Engineer: The target is nitrogen regulatory protein P-II: MKLIIAYIQPHRLENVKKCLAEQDVAKMSVTNSLGCGAQAGYHESYRGVQFDVNLLKKVRIEIAVNDEFVKKTIDAIIKGAKTGNIGDGKIFIINLEECIRIRTGETGNDAIG

The starting antibody Fv, with heavy (HC) and light (LC) chains each numbered sequentially, is: VH: EVQLVESGGGLVQPGGSLRLSCAASGFTDIYYTDHWVRQAPGKGLEWVASIYAPINLKSYADSVKGRFTISADTSKNTAYLQMNSLRAEDTAVYYCARSGGNYLAYWGQGTLVTVSS VL: DIQMTQSPSSLSASVGDRVTITCRASQSIRKFLAWYQQKPGKAPKLLIYSASNLQSGVPSRFSGSRSGTDFTLTISSLQPEDFATYYCQQSYSLSDTFGQGTKVEIK

The predicted pose of the binder on its target:
């Protein structure tokens, strides 16, 4: 079991959702986030004042999968999110010790489904 | 033009070792799985091992677990199959194959491994 | 490992015949099944992916279908170049297991 966490460009979310659906990966959690990376933000003006914006909008996707779907999930996220430019994001892959379905008490691979 | 080329096959005695190589060329995708599939003379296809290159996620057929090790050197675009404790039933043509998804779209020509005294 | 049981093991057919090959999975593999064609002395060739999708460059007389854990490869009108051995392969699990193969021979 793995937990896959991806930070992607907001405008790529719909492409990623499409690619995940093609791989029969339907379950995910999506949140907005602000991130800082090698781009170091951008300059912005407000009422004539120049300032730096050091945090950029990102979308955080969380997907828990059994091992047979790890490759499929990673491939789908990359296919949907990759532009080739700096700022495409990152995927973090974490071993899951346990998953519990709250309604039934199912554990492990059965809880993920 | 993409190409997979196997090498390292040959004649080896039972209990011996052999290392197969699969050199890939012309591929631009860095997210791929390399596979070894074998075919004994007059027999069907048998999947042997796979490696998903991005995270070194490996899997093995039960018949080779503990004896064979798959690896990849992404800087050389090459996958390897280290075969130890070889048996007569390991005699086969060994194909490498590459998938960018779930399916083996690209195949090499095969290399013959003969395990015989 | 998920076992893939292919039937028949061989069949004889004439040019123009409709040919059907069945593959059964030992458990659910959803749509993660492929069909391959292999001619003697050659590497296998991908025909069908995701149970029913035709690979680029493959003639439209080839089709695939799924009913639960049963998968079918159909050749609607057999041609001389279709005499070969056919394999199914599951890619649901990390163990990419093949069926035993079906040899299609001239009658």
């Amino acid at each position: 079991m793995k937990l896959i966490i991806a930070y992607i460009q907001p405008h790529r979310l719909e492409n990623v959702k499409k690619c995940l659906a093609e791989q029969d990966v339907a379950k995910m959690s999506v949140t907005n986030s602000l991130g800082c990376g090698a781009q170091a933000g951008y300059h912005e003006s407000y009422r004539g004042v120049q300032f730096d914006v050091n945090l950029l909008k990102k979308v955080r996707i969380e997907i828990a999968v059994n091992d047979e779907f790890v490759k499929k999930t990673i491939d789908a996220i990359i296919k949907g999110a990759k532009t080739g430019n700096i700022g495409d994001g990152k995927i973090f892959i974490i071993n899951l010790e346990e998953c519990i379905r709250i309604r039934t008490g199912e554990t492990g691979n059965d809880a993920i489904g | 033009e993409v190409q997979l080329v196997e090498s390292g096959g040959g004649l080896v005695q039972p209990g011996g070792s052999l290392r197969l190589s699969c050199a890939a060329s012309g591929f631009t995708d860095i997210y791929y799985t390399d596979h070894w599939v074998r075919q004994a003379p007059g027999k069907g296809l048998e999947w042997v091992a796979s490696i998903y290159a991005p995270i070194n996620l490996k899997s093995y057929a039960d018949s080779v677990k503990g004896r064979f090790t798959i690896s990849a050197d992404t800087s050389k675009n090459t996958a390897y199959l280290q075969m130890n404790s070889l048996r007569a039933e390991d005699t086969a043509v060994y194909y490498c194959a590459r998938s960018g998804g779930n399916y083996l779209a690209y195949w090499g020509q095969g290399t013959l491994v003969t395990v015989s005294s | 490992d998920i076992q893939m049981t292919q039937s028949p093991s061989s069949l004889s057919a004439s040019v123009g015949d409709r040919v059907t090959i069945t593959c059964r999975a030992s458990q659910s593999i959803r749509k993660f099944l492929a069909w391959y064609q292999q001619k003697p002395g050659k590497a296998p060739k991908l025909l069908i992916y995701s149970a029913s999708n035709l690979q680029s460059g493959v003639p439209s007389r080839f089709s695939g279908s799924r009913s639960g854990t049963d998968f079918t490869l159909t050749i609607s009108s057999l041609q001389p170049e279709d005499f070969a051995t056919y394999y199914c392969q599951q890619s649901y699990s990390l163990s990419d297991t093949f069926g035993q193969g079906t040899k299609v021979e001239i009658k």

Analyst: All structures here are computed rather than measured, as is every verdict on whether a change strengthens, weakens or preserves binding.

Engineer: What does HC S99->W / LC F32->H do in the first round?

Analyst: It brings a large predicted loss, with no reliable pose. HC S99 only grazes target K71, while LC F32 in CDR-L1 packs against target Q23, D24, F69 and K72. Tryptophan may crowd the interface, or polar histidine may pack poorly.

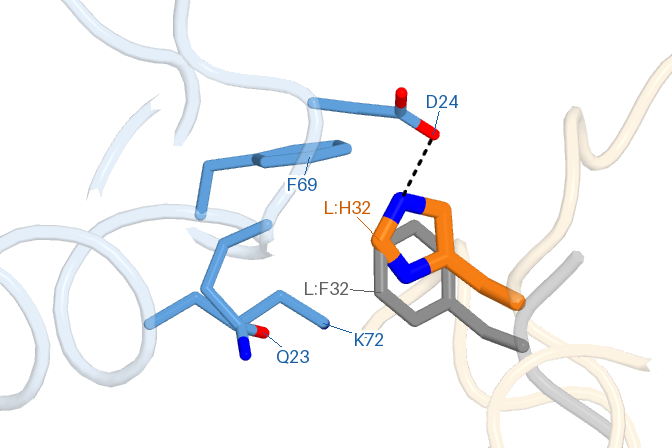
LC F32->H beside target Q23, D24, F69 and K72, with the old side chain gray, the new one orange and target residues blue. Here and below, any dashes link polar atoms that lie close in one sampled model; the discussion ignores those that don't recur across predictions.

Engineer: And HC Y52->Q / LC R30->Y?

Analyst: Another large predicted loss, with no dependable placement. In the starting design, HC Y52 in CDR-H2 lies against target K71, I74 and D75, hydrogen-bonding to D75. LC R30 touches target F69 and bonds to D24's backbone. Either replacement could be responsible.

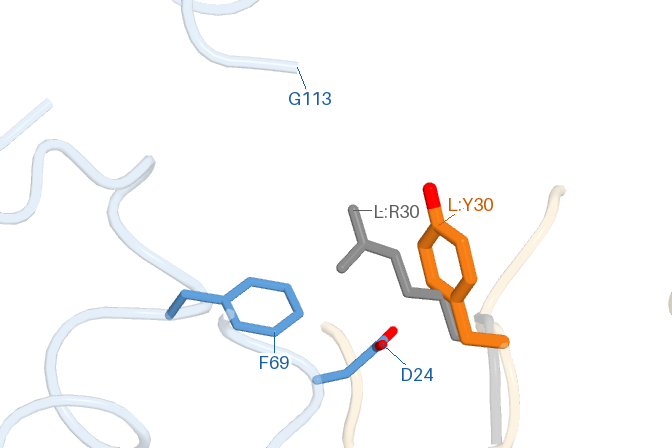
LC R30->Y, laid onto the earlier pose, near target D24, F69 and G113.

Engineer: What about HC I55->T / LC F32->Y?

Analyst: The predicted loss is large, and the pose uncertain. Threonine offers less nonpolar surface where HC I55 meets target I93, and tyrosine adds a hydroxyl to the closely surrounded LC F32 ring.

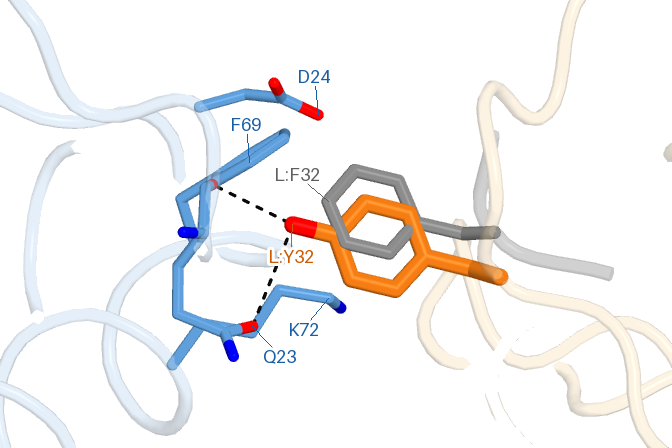
LC F32->Y among target Q23, D24, F69 and K72.

Engineer: Next is HC I55->N / LC Y92->H.

Analyst: Again a large predicted loss without a credible pose. LC Y92 in CDR-L3 rests on target E68 and F69, its backbone bonding to K72. Histidine's smaller ring may cover less, and asparagine is a poor partner for target I93.

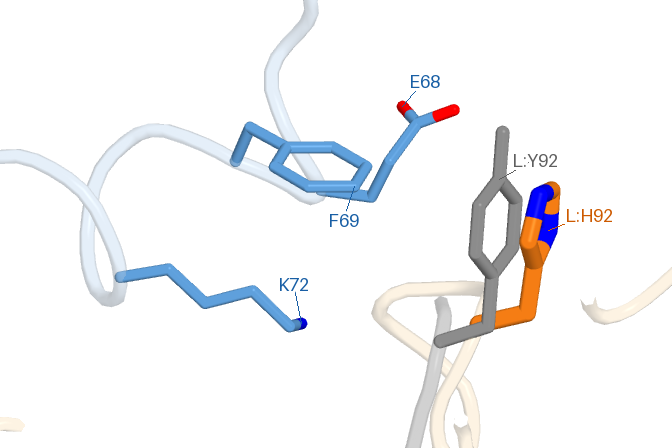
LC Y92->H, laid onto the earlier pose, near target E68, F69 and K72.

Engineer: How does LC S93->Y / LC L94->K fare?

Analyst: It gives a large predicted loss, so the starting design remains the reference. LC S93 brushes target E68, and LC L94 packs on target D67 and E68. Lysine might seem suited to those acids, but no trustworthy pose emerges to explain the result.

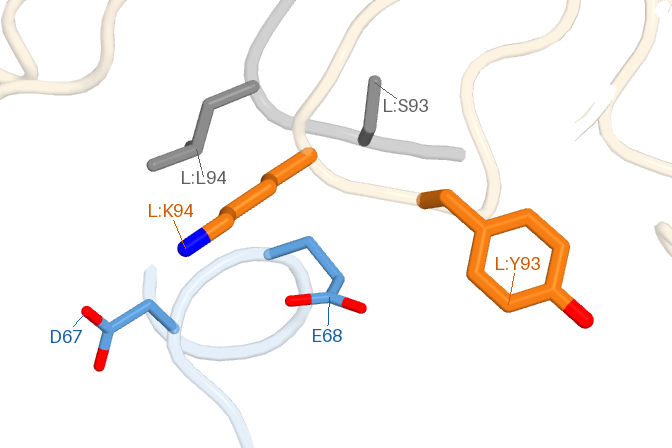
LC S93->Y / LC L94->K beside target D67 and E68.

Engineer: And HC S99->E / LC I29->V?

Analyst: A predicted gain, making this the reference. Where serine scarcely reached target K71, HC E99 in CDR-H3 forms a salt bridge. LC position 29 has no steady contact either way, and LC R30 loses its bond to target D24's backbone. The new charge pair is the likelier cause, though it isn't isolated.

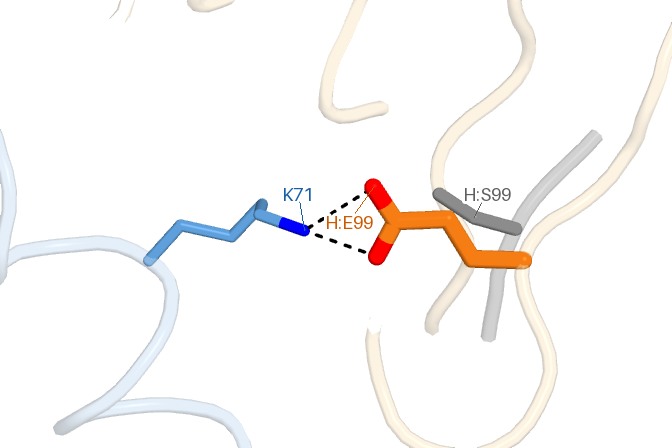
HC S99->E beside target K71.

Engineer: What happens with HC Y52->A / LC S93->A?

Analyst: Predicted binding holds level, and the reference stays. HC A52 keeps only the contact with target K71, but HC Y31 picks up target I74 and D75, and HC D29 pairs with target K82, perhaps compensating. LC A93 skims target E68 as serine did.

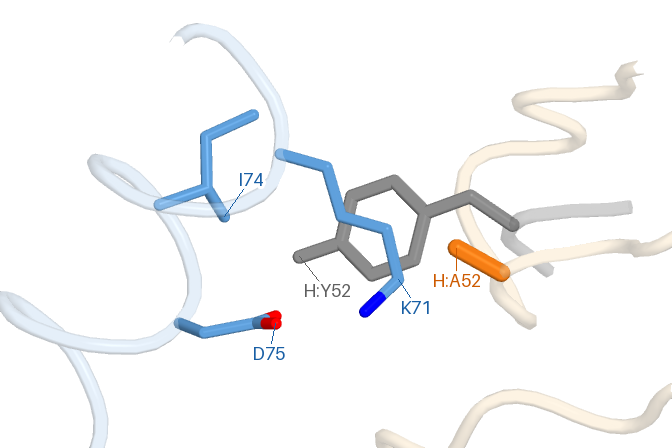
HC Y52->A near target K71, I74 and D75.

Engineer: Then HC T33->W / HC N102->Y?

Analyst: The result is a large predicted loss, with no convincing pose. HC T33 packs on target K71, and HC N102 hydrogen-bonds to target Q23. Large aromatics may not fit where these compact residues sit.

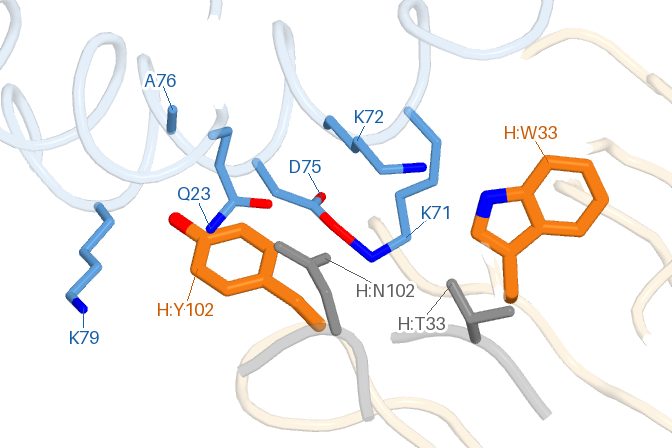
HC T33->W / HC N102->Y near target Q23, K71, K72, D75, A76 and K79.

Engineer: What of HC G100->D / HC G101->S?

Analyst: This pair yields a predicted gain and becomes the reference. Neither glycine holds a steady contact, whereas HC S101 hydrogen-bonds to target K79 and HC D100 just reaches it. Both plausibly suit that lysine's positive charge. The salt bridge to target D24 also passes from LC R30 to LC K31.

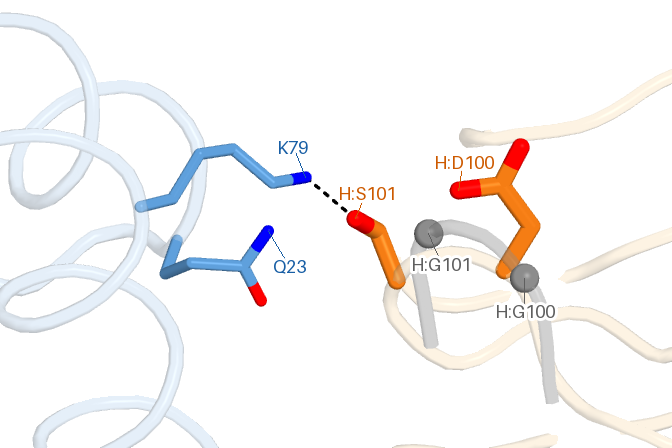
HC G100->D / HC G101->S near target Q23 and K79.

Engineer: And HC S101->G / LC F32->Y?

Analyst: A predicted loss. Glycine gives up the bond to target K79. LC Y32 still packs on target F69 and K72 and bonds to D24 and Q23's backbone, but LC K31 loses its bridge to D24. The new hydrogen bonds apparently don't cover the cost.

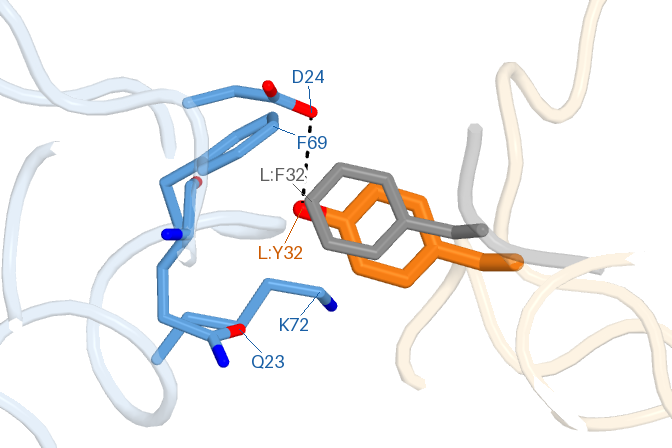
LC F32->Y with target Q23, D24, F69 and K72.

Engineer: How about HC L57->M / HC S101->D?

Analyst: The prediction is essentially unchanged, so neither is kept. HC M57 grazes target K71 just as leucine does. HC D101 turns the hydrogen bond with target K79 into a salt bridge, with no evident net benefit.

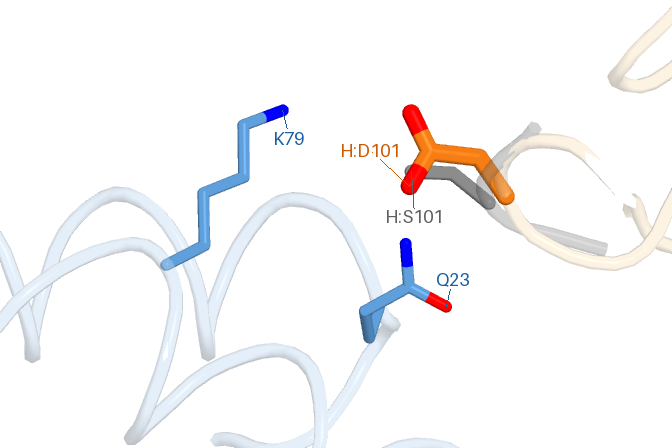
HC S101->D near target Q23 and K79.

Engineer: What does LC R30->P / LC S93->N give?

Analyst: A large predicted loss. LC N93 packs on target E68, but proline abandons arginine's contact with target F69 and hardly touches D24. LC K31 loses target E22 and D24, and HC S101 loses K79. Proline may distort CDR-L1, though that is an inference.

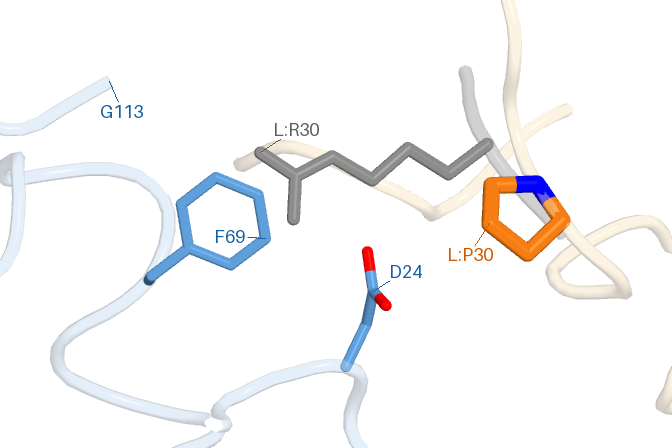
LC R30->P near target D24, F69 and G113.

Engineer: And HC N102->Y / LC F32->L?

Analyst: Here too the predicted loss is large, with no settled pose. In the reference, HC N102 bonds to target Q23 and K72, which LC F32 also touches. Tyrosine may be too bulky there, and leucine lacks phenylalanine's flat face.

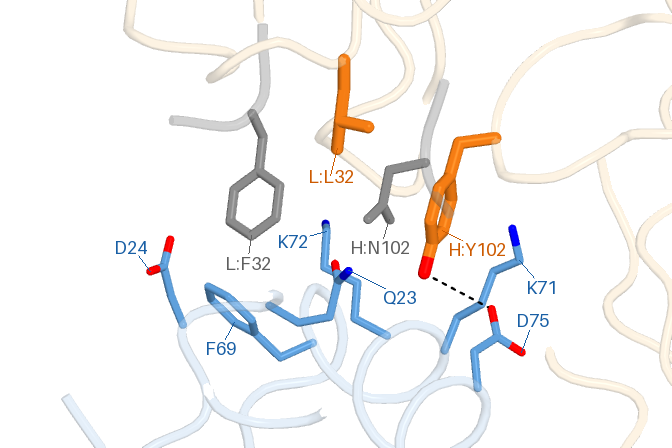
HC N102->Y / LC F32->L near target Q23, D24, F69, K71, K72 and D75.

Engineer: Next, HC L57->Y / LC S91->T?

Analyst: Neither gain nor loss is predicted, and the reference stands. HC Y57 trades a glancing contact with target K71 for packing on V70. LC T91 keeps the bond to target K72, understandably, since it comes from the backbone.

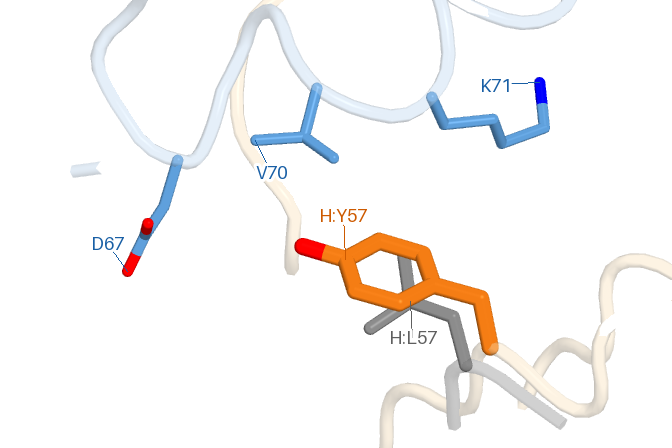
HC L57->Y near target D67, V70 and K71.

Engineer: What about HC N102->D / LC S93->H?

Analyst: They produce a large predicted loss. HC D102 bridges to target K71 and K72, but asparagine's bond to Q23 disappears, as do the links from LC Y92 to target K72 and LC K31 to D24. LC H93 still only brushes target E68. The added charge may disturb the network around K72.

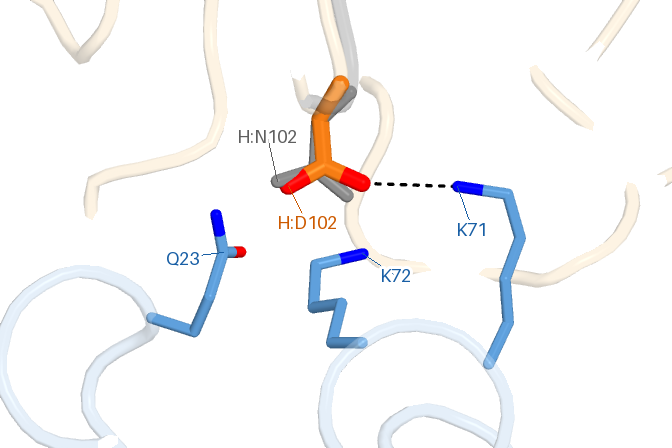
HC N102->D near target Q23, K71 and K72.

Engineer: And HC D29->E / HC I30->D?

Analyst: A predicted gain, and the new reference. In CDR-H1, HC I30 has no steady contact, but its aspartate replacement packs and pairs with target K82. HC E29 gives up a faint touch on that lysine, so the acid seems better placed at position 30. HC T33 also gains a bond to target K71, while LC K31 loses its bridge to D24.

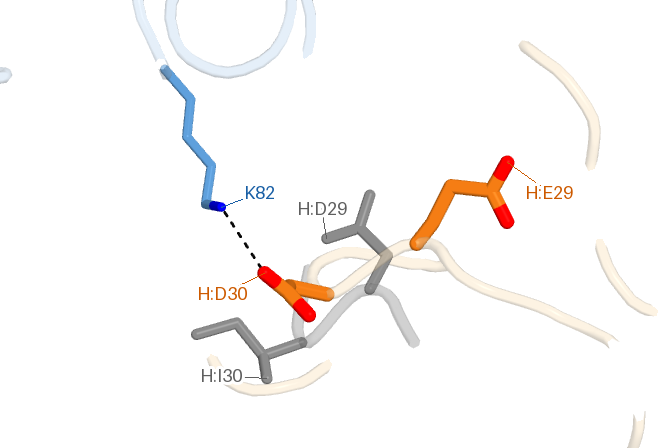
HC D29->E / HC I30->D beside target K82.

Engineer: How does HC Y52->W / HC S101->D turn out?

Analyst: As a large predicted loss. HC W52 retains tyrosine's contacts and adds target I74, and HC D101 bridges to target K79. However, HC E99 now sits near the like-charged target D75, and HC L57 leaves K71. Since HC S101->D appeared in a neutral pair earlier, suspicion leans toward tryptophan's bulk, without proof.

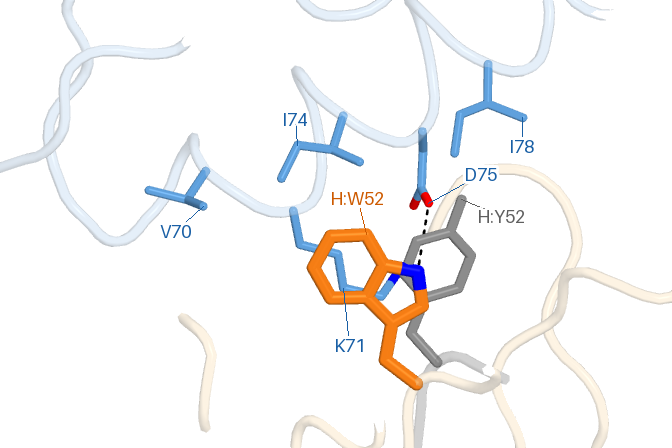
HC Y52->W near target V70, K71, I74, D75 and I78.

Engineer: Which design is best overall?

Analyst: The one carrying HC D29->E / HC I30->D / HC S99->E / HC G100->D / HC G101->S / LC I29->V. It shows a large predicted gain over the start, with a moderately confident interface: VH: EVQLVESGGGLVQPGGSLRLSCAASGFTEDYYTDHWVRQAPGKGLEWVASIYAPINLKSYADSVKGRFTISADTSKNTAYLQMNSLRAEDTAVYYCAREDSNYLAYWGQGTLVTVSS VL: DIQMTQSPSSLSASVGDRVTITCRASQSVRKFLAWYQQKPGKAPKLLIYSASNLQSGVPSRFSGSRSGTDFTLTISSLQPEDFATYYCQQSYSLSDTFGQGTKVEIK

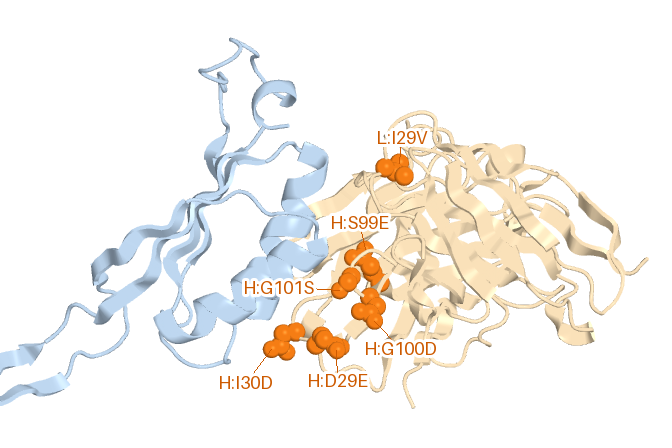
The final complex, with the target pale blue, the binder pale orange and changed side chains as orange spheres.

Engineer: So what does this target want from a binder?

Analyst: The predictions favor acidic or small polar partners for its lysines: HC E99 and T33 for K71, HC S101 for K79, and HC D30 for K82. At target K72 they favor neutral HC N102, which also bonds to Q23, alongside the backbones of LC S91 and Y92.

They favor keeping the aromatics LC F32 and Y92 against target F69, HC Y31 against target I78, and basic LC R30 and K31 near target D24 and E22. HC Y52 bonds to target D75, though alanine is tolerated in one pairing, and HC 57 accepts several side chains.

They disfavor tryptophan at HC 33, 52 or 99, polar replacements for HC I55, proline at LC 30, and replacing LC F32 or HC N102. All those changes came in pairs, so individual blame remains uncertain.